# Nanobody variants against a Paenibacillus EndoU protein

The target is a bacterial EndoU nuclease domain-containing protein from Paenibacillus.

Target sequence: MKDKILEGQRKNPNKNDLIGGHSPEITNRNPNYAVEEISINPDGTRKVRFTTQFLDGNLSKIKTSTLFPESWTEEQILNSITNVGNAPAISTRLRDGATWHRAIVNGVEIDVIKAGENVTSGYPTGTVNASRPAGF

Starting nanobody, numbered sequentially along the chain: QWQLVESGGGLVQAGGSLRLSCTASGFTFSEAIFAWYRQTAGNEREWVAFIFRTGSTIYAKSVKGRFTISRDNAKNTVYLQMNSLKPEDTAVYYCATFRIVDGISGPWHWGQGTPVTVSS

Computed backbone of the complex, before any changes:
């Protein structure tokens, strides 16, 4: 959960697609990433393109991601995701039973997706009242 | 027609240096993303270095600290400065460019390659 949501990880073991990666530490100061900033949102989140090297040495596909605000600590991010995921679900996805949760935390709208009790996704939406996630 | 032409390869002693060049034509260079790959006999091409249009870079672990990728938009050229060369760096080096669309990236065009041999 922490590695996927914050750092990003390989989506499928035989491909170089990346899933997750929302940490504000995804910057060019971090030698494990190359980052190109697209925009800065009013809520302090940032939209970026980035790539990273997987443990096997392969380069990830370039991902567009929205990052949590630079002022947020890892602890704040993880606590916010947990708290949003503890709220009642807004909707349940029919094909797999995943639940969608959304709340604003310190001015940032956060989506959380759960499989039962397990958080599978957590990310800032970049704007208040963002579109529903696909399938919800 | 889009073209990438590598040059600068050759034979060099271990510990030596080489600078590879990749000259691009037929597209808007300043909007493009580039990488260097290399290939040894019997193996798949492996990524070496990557550069965004803005100049942001990332390197494979095996070359980090020894190789530097750079770009000169005025000359439509991407460089790979290779220092502290090792016999393991012996390969054909390829310049590649990436196509940017939402959610897609991977090499789209390849140069013909420039061979580098590092003797012990």
């Amino acid at each position: 959960m922490k590695d996927k949501i914050l750092e990003g990880q390989r989506k499928n073991p035989n491909k170089n697609d990346l899933i997750g990666g929302h940490s504000p530490e995804i910057t060019n100061r971090n030698p494990n990433y190359a980052v190109e900033e697209i925009s800065i949102n009013p809520d302090g989140t940032r939209k970026v393109r980035f790539t990273t090297q997987f443990l096997d040495g392969n380069l990830s596909k370039i991902k567009t991601s929205t990052l949590f605000p630079e002022s947020w600590t890892e602890e704040q991010i993880l606590n916010s995701i947990t708290n949003v995921g503890n709220a009642p679900a807004i909707s349940t996805r029919l094909r797999d039973g995943a639940t969608w949760h959304r709340a604003i935390v310190n001015g940032v709208e956060i989506d959380v997706i759960k499989a039962g009790e397990n958080v599978t996704s957590g990310y800032p939406t970049g704007t208040v009242n963002a579109s529903r996630p696909a399938g919800f | 027609q889009w073209q990438l032409v590598e040059s600068g390869g050759g034979l060099v002693q271990a510990g030596g240096s080489l600078r590879l060049s990749c000259t691009a034509s037929g597209f808007t260079f300043s909007e493009a993303i580039f990488a260097w790959y290399r290939q040894t006999a019997g193996n798949e091409r492996e990524w070496v270095a990557f550069i965004f249009r803005t100049g942001s870079t990332i390197y494979a672990k095996s070359v980090k600290g020894r190789f530097t990728i750079s770009r000169d938009n005025a000359k439509n050229t991407v460089y790979l400065q290779m220092n502290s060369l090792k016999p393991e760096d012996t390969a054909v080096y390829y310049c590649a460019t990436f196509r940017i669309v939402d959610g897609i990236s991977g090499p789209w065009h390849w140069g013909q390659g420039t061979p580098v041999t590092v003797s012990s």

Every structure and outcome here reflects how a prediction model sees the interface, and none comes from an experiment.

## CDR2 and the CDR3 loop

How does the binder substitution F50I compare with the starting design?

It is far inferior by the score. The binder's F50, in CDR2, rests against target T51, L59 and I62, whereas the variant cannot be placed reliably. Isoleucine is also hydrophobic, so the missing quality is probably the ring's reach and flat shape.

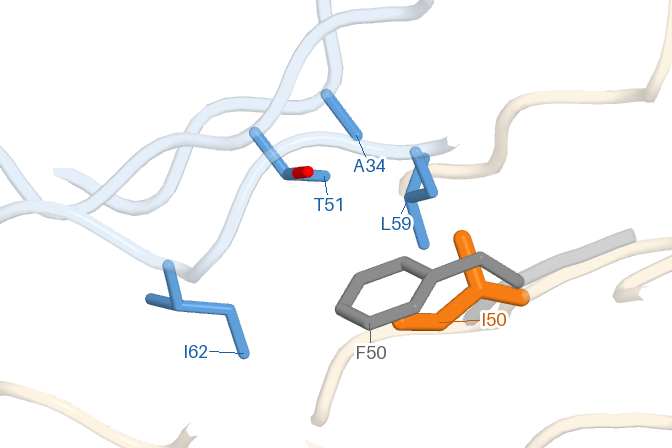
Binder F50I beside target T51, L59 and I62, with the old side chain gray, the new one orange and target residues blue. The close-ups each come from a single predicted structure, whose polar contacts are dashed; the text counts only contacts that most of the models share.

What happens with the same exchange two positions along, F52I?

By the score, it is far inferior to the incumbent, still the starting design. Binder F52 spans target A34, V35, E36, R49, F50 and I62, mostly strand residues. With isoleucine the pose is uncertain, suggesting that a smaller, branched side chain cannot cover this surface.

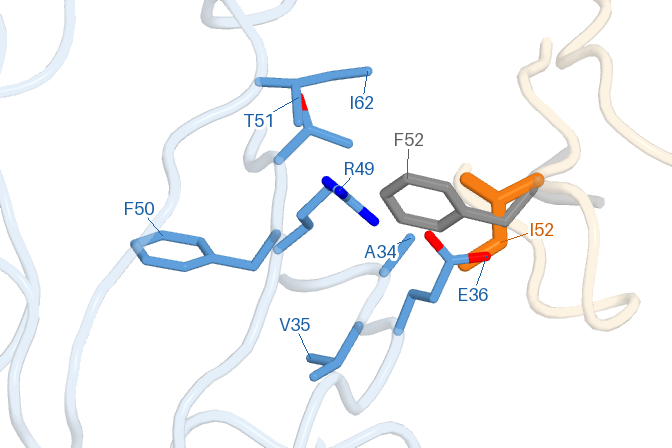
Binder F52I, overlaid on the earlier pose, near target A34, V35, E36, R49 and I62.

Where does I58G+S105K rank?

The pair is far inferior by the score. Binder I58 lies against target N32, Y33, A34 and T52, while S105 in CDR3 only grazes target K61 and I62. No dependable complex emerges for the variant. Glycine removes a packing side chain and lysine brings positive charge near target K61, so either could be responsible.

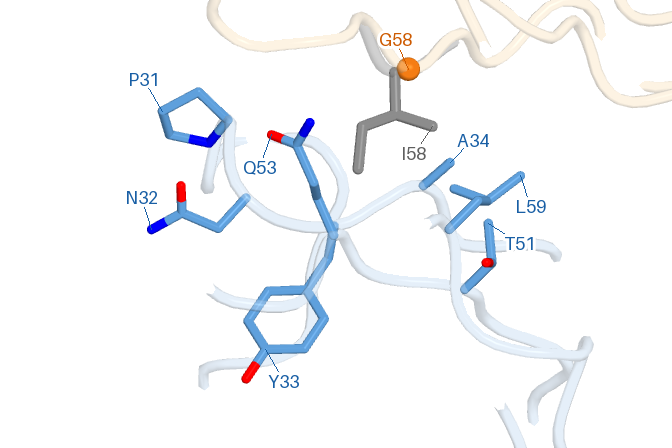
Binder I58G, overlaid on the earlier pose, near target N32, Y33 and A34.

What does F52S+G103F do?

It gives a design far inferior by the score, with no settled pose. Serine removes the binder's broad ring at 52, and phenylalanine adds bulk where G103 in CDR3 just brushed target I62. The lost ring is a plausible cause, although this trial does not isolate it.

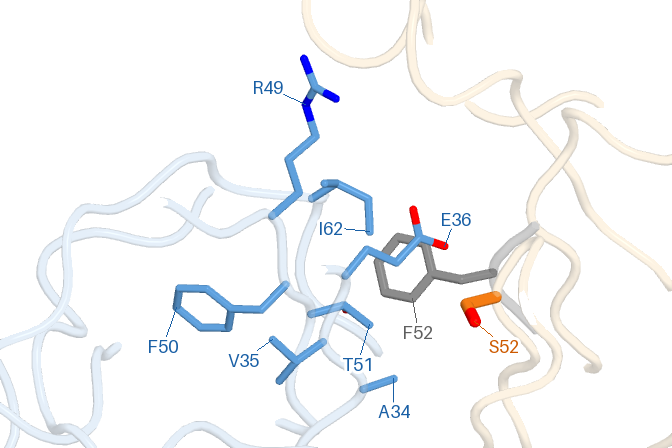
Binder F52S among target A34, V35, E36, R49 and I62.

How does I58T fare on its own?

This variant is far inferior by the score. The packing against target N32, Y33, A34 and T52 gives way to an uncertain placement. Threonine is branched like isoleucine but smaller and more polar, which suggests that binder position 58 needs more nonpolar surface.

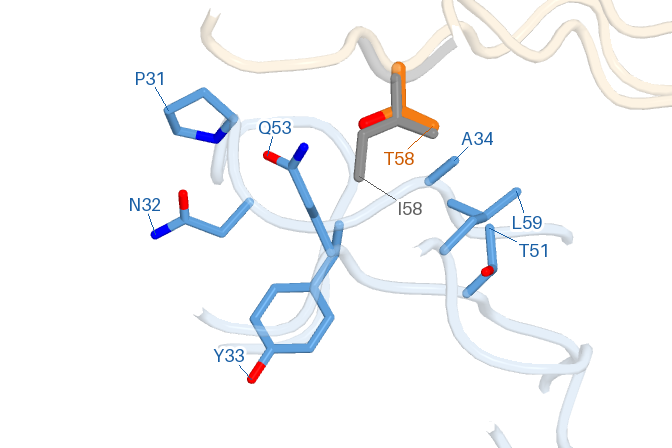
Binder I58T, superimposed on the earlier pose, beside target N32, Y33 and A34.

What comes of F50I+T54R?

The result is far inferior by the score. Binder T54 touches target E36, which an arginine could in principle pair with, but the model finds no trustworthy pose. F50I alone already causes a large drop, so little can be concluded about R54.

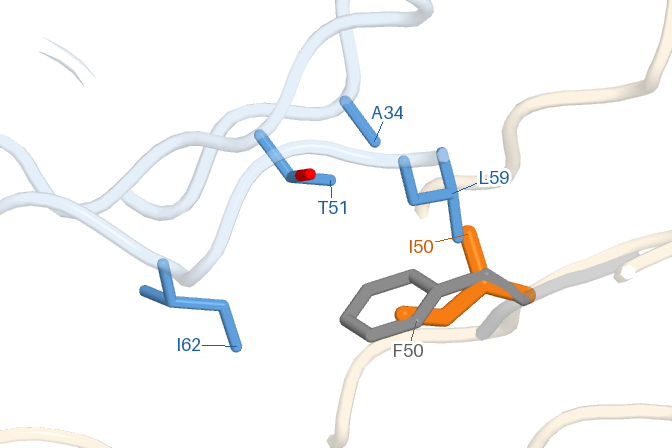
Binder F50I with target A34, T51, L59 and I62.

How does T54S+S105I compare with the incumbent?

It is far inferior by the score. The binder loses a methyl group beside target E36 and gains a hydrophobic side chain near target K61 and I62. Its placement becomes unreliable, and the modest original contacts do not explain so large a change.

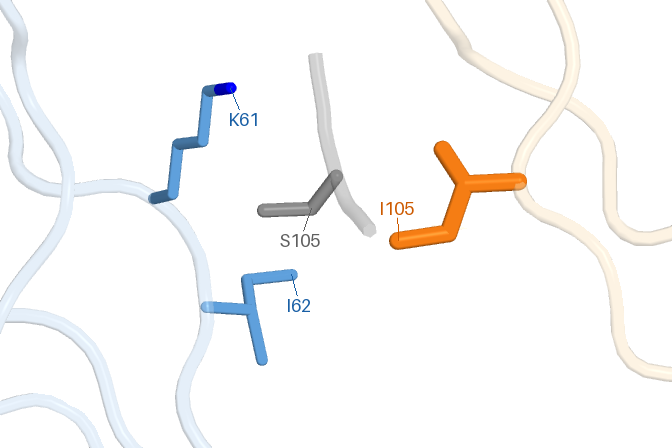
Binder S105I, overlaid on the earlier pose, near target K61 and I62.

What is the effect of two tyrosines in CDR2, R53Y+S56Y?

By the score, the variant is far inferior. Binder R53 forms a salt bridge with target E36, despite lying near the like-charged target R49. Binder S56 hydrogen-bonds to target N28 and the V35 backbone. The tyrosines leave the pose unresolved, perhaps through lost charge pairing, crowding at 56, or both.

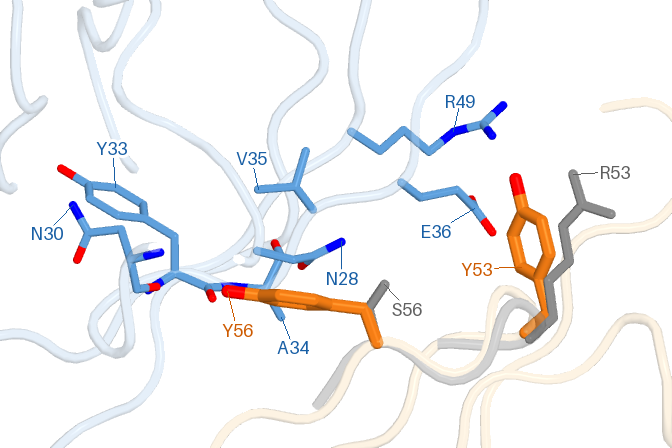
Binder R53Y+S56Y, superimposed on the earlier pose, near target N28, V35, E36 and R49.

## CDR1 and the CDR2 packing surface

Where does I33D+I58L stand?

It is superior by the score and becomes the incumbent, so both substitutions carry forward. In CDR1, binder I33 leaned on target I62, whereas D33 forms a salt bridge with target R49. Binder L58 keeps the contacts with target N32, Y33 and T52 and exchanges A34 for T51, which binder F52 now also reaches. Charge pairing and adjusted packing may both help, but their contributions cannot be separated.

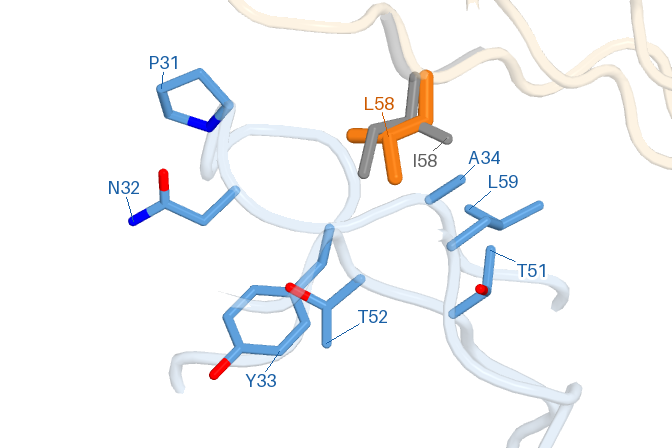
Binder I58L among target N32, Y33, A34, T51 and T52.

How does F50I behave in this new background?

Again it is far inferior by the score. Without the binder's ring against target T51, L59 and I62, no convincing pose remains. D33 and L58 apparently cannot make up for that packing.

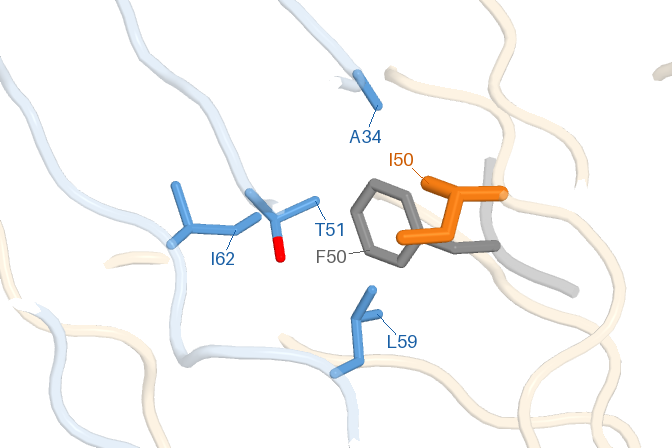
Binder F50I next to target T51, L59 and I62.

What follows from L58F+S105N?

The pair is inferior by the score. Binder F58 keeps leucine's partners and adds target A34, Q53 and L59. In the incumbent, however, S105 hydrogen-bonds to the backbone of target I62, while N105 makes no lasting contact. Binder F52 also loses target T51, and binder K64 loses its hydrogen bond to the target P31 backbone. The larger ring may shift the binder, or the loss at 105 may matter more. Touching more residues at one position does not ensure a better design.

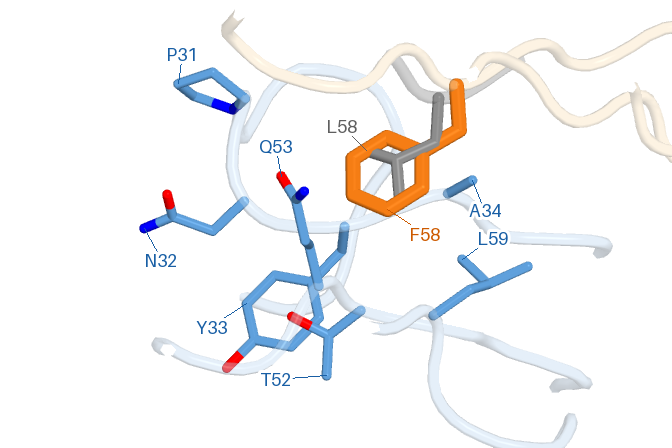
Binder L58F among target N32, Y33, A34, Q53 and L59.

How does T54S+S105I rank with D33 and L58 in place?

It is about level by the score, and the incumbent stays. Binder S54 still touches target E36, and binder I105 trades the backbone hydrogen bond for packing against target I62. The same pair was very costly in the starting design, so the newer interface seems more tolerant of it.

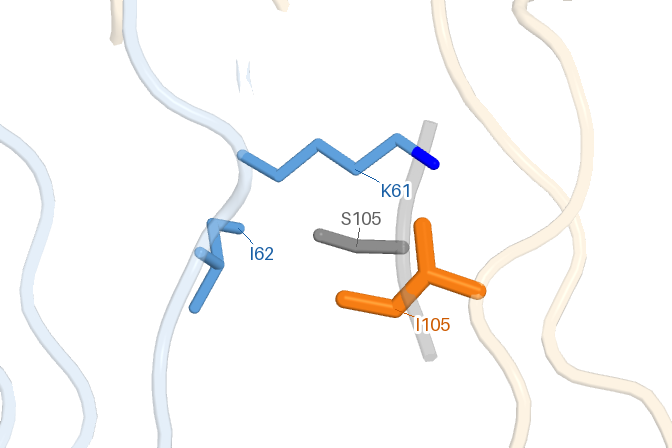
Binder S105I beside target K61 and I62.

What do polar side chains do in the trial F50Q+F52E?

They make the design far inferior by the score. The binder loses the rings that covered target L59, I62 and the neighboring strands, and no reliable pose is found. Glutamine and glutamate are probably costly to bury here, and glutamate might also repel target E36.

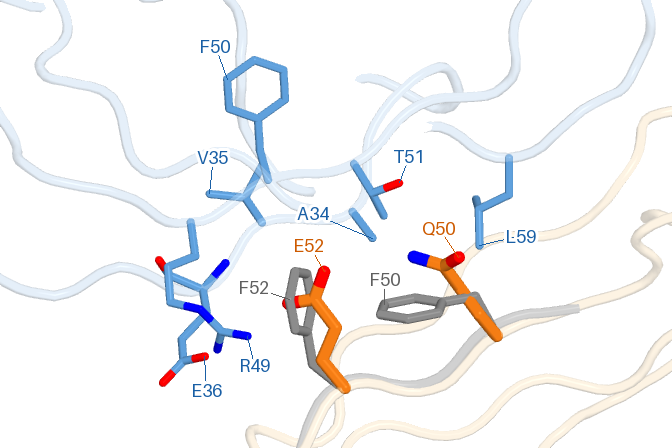
Binder F50Q+F52E, overlaid on the earlier pose, near target E36, R49, T51 and L59.

## The target's strands and the loop around I62

How does the design respond to S56T?

The variant is inferior by the score. Binder T56 rests against target N28 and A34 but lacks serine's hydrogen bonds to N28 and the V35 backbone. Binder L58 gains target A34, while binder F52 and K64 lose target T51 and P31, respectively. The extra methyl group probably pushes the hydroxyl out of position and nudges its neighbors.

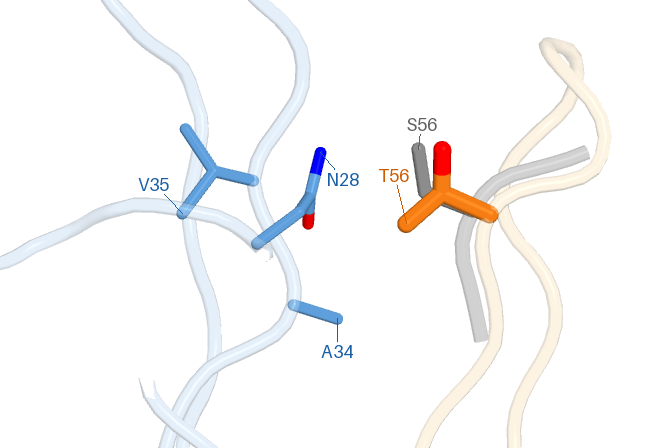
Binder S56T with target N28, A34 and V35.

What does S105Q do in CDR3?

By the score it is superior, and it carries forward into the new incumbent. Binder Q105 keeps the hydrogen bond to the target I62 backbone and adds packing against target K61. Binder W108 also comes to rest on target L59. Glutamine seems long enough to pack and hydrogen-bond at once, which neither asparagine nor isoleucine managed in their paired trials.

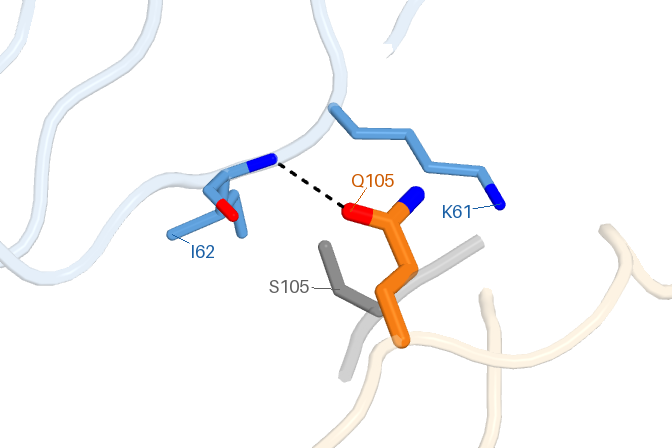
Binder S105Q next to target K61 and I62.

How does F52E+T54Y compare?

It is far inferior by the score, and the binder adopts a different pose. Of the broad patch under binder F52, E52 retains only target I62, while Y54 loses target E36 and finds no stable partner. The substitutions are not separated, but the result agrees with every other trial that removes the ring at 52.

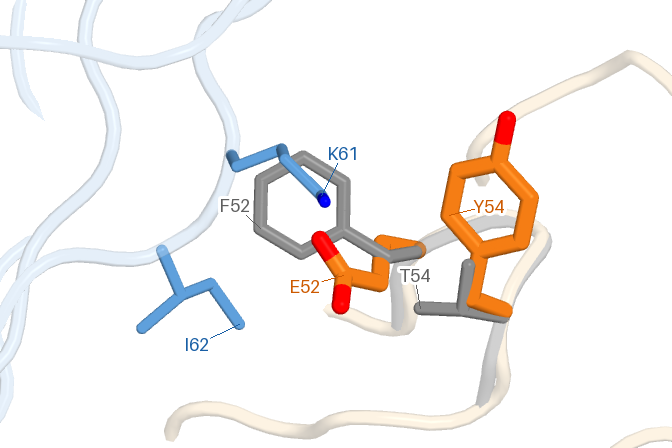
Binder F52E+T54Y near target K61 and I62, with the old binder laid onto the new pose.

## The whole interface

The best design overall is I33D+I58L+S105Q. It is far superior to the start by the score, and its interface is predicted with confidence.

Final sequence: QWQLVESGGGLVQAGGSLRLSCTASGFTFSEADFAWYRQTAGNEREWVAFIFRTGSTLYAKSVKGRFTISRDNAKNTVYLQMNSLKPEDTAVYYCATFRIVDGIQGPWHWGQGTPVTVSS

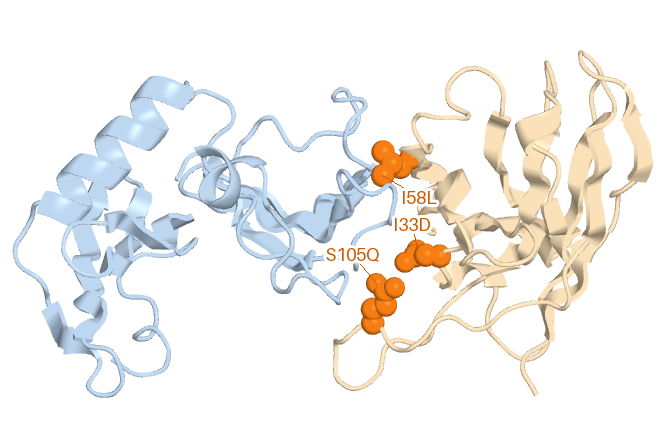
The final complex, with the target pale blue, the binder pale orange and the side chains that differ from the start as orange spheres.

The predictions favor phenylalanines at binder positions 50 and 52, the first against target T51, L59 and I62 and the second across the target's strands. Beside them, position 58 suits a medium aliphatic side chain such as leucine. Binder W47 and W108 add packing on target L59, and binder F98 on target I62.

Around this core, the favored design pairs binder D33 with target R49 and binder R53 with target E36, though neither is tested alone. It keeps a small residue at 54, a hydrogen-bonding serine at 56 and a glutamine at 105 that reaches target K61 and I62. In the framework, binder K61 and K64 hydrogen-bond to target Q53 and P31, respectively.

The predictions argue against replacing either phenylalanine with an aliphatic or polar residue, making position 58 small or polar, and adding bulk at 56 at the expense of its hydrogen bonds.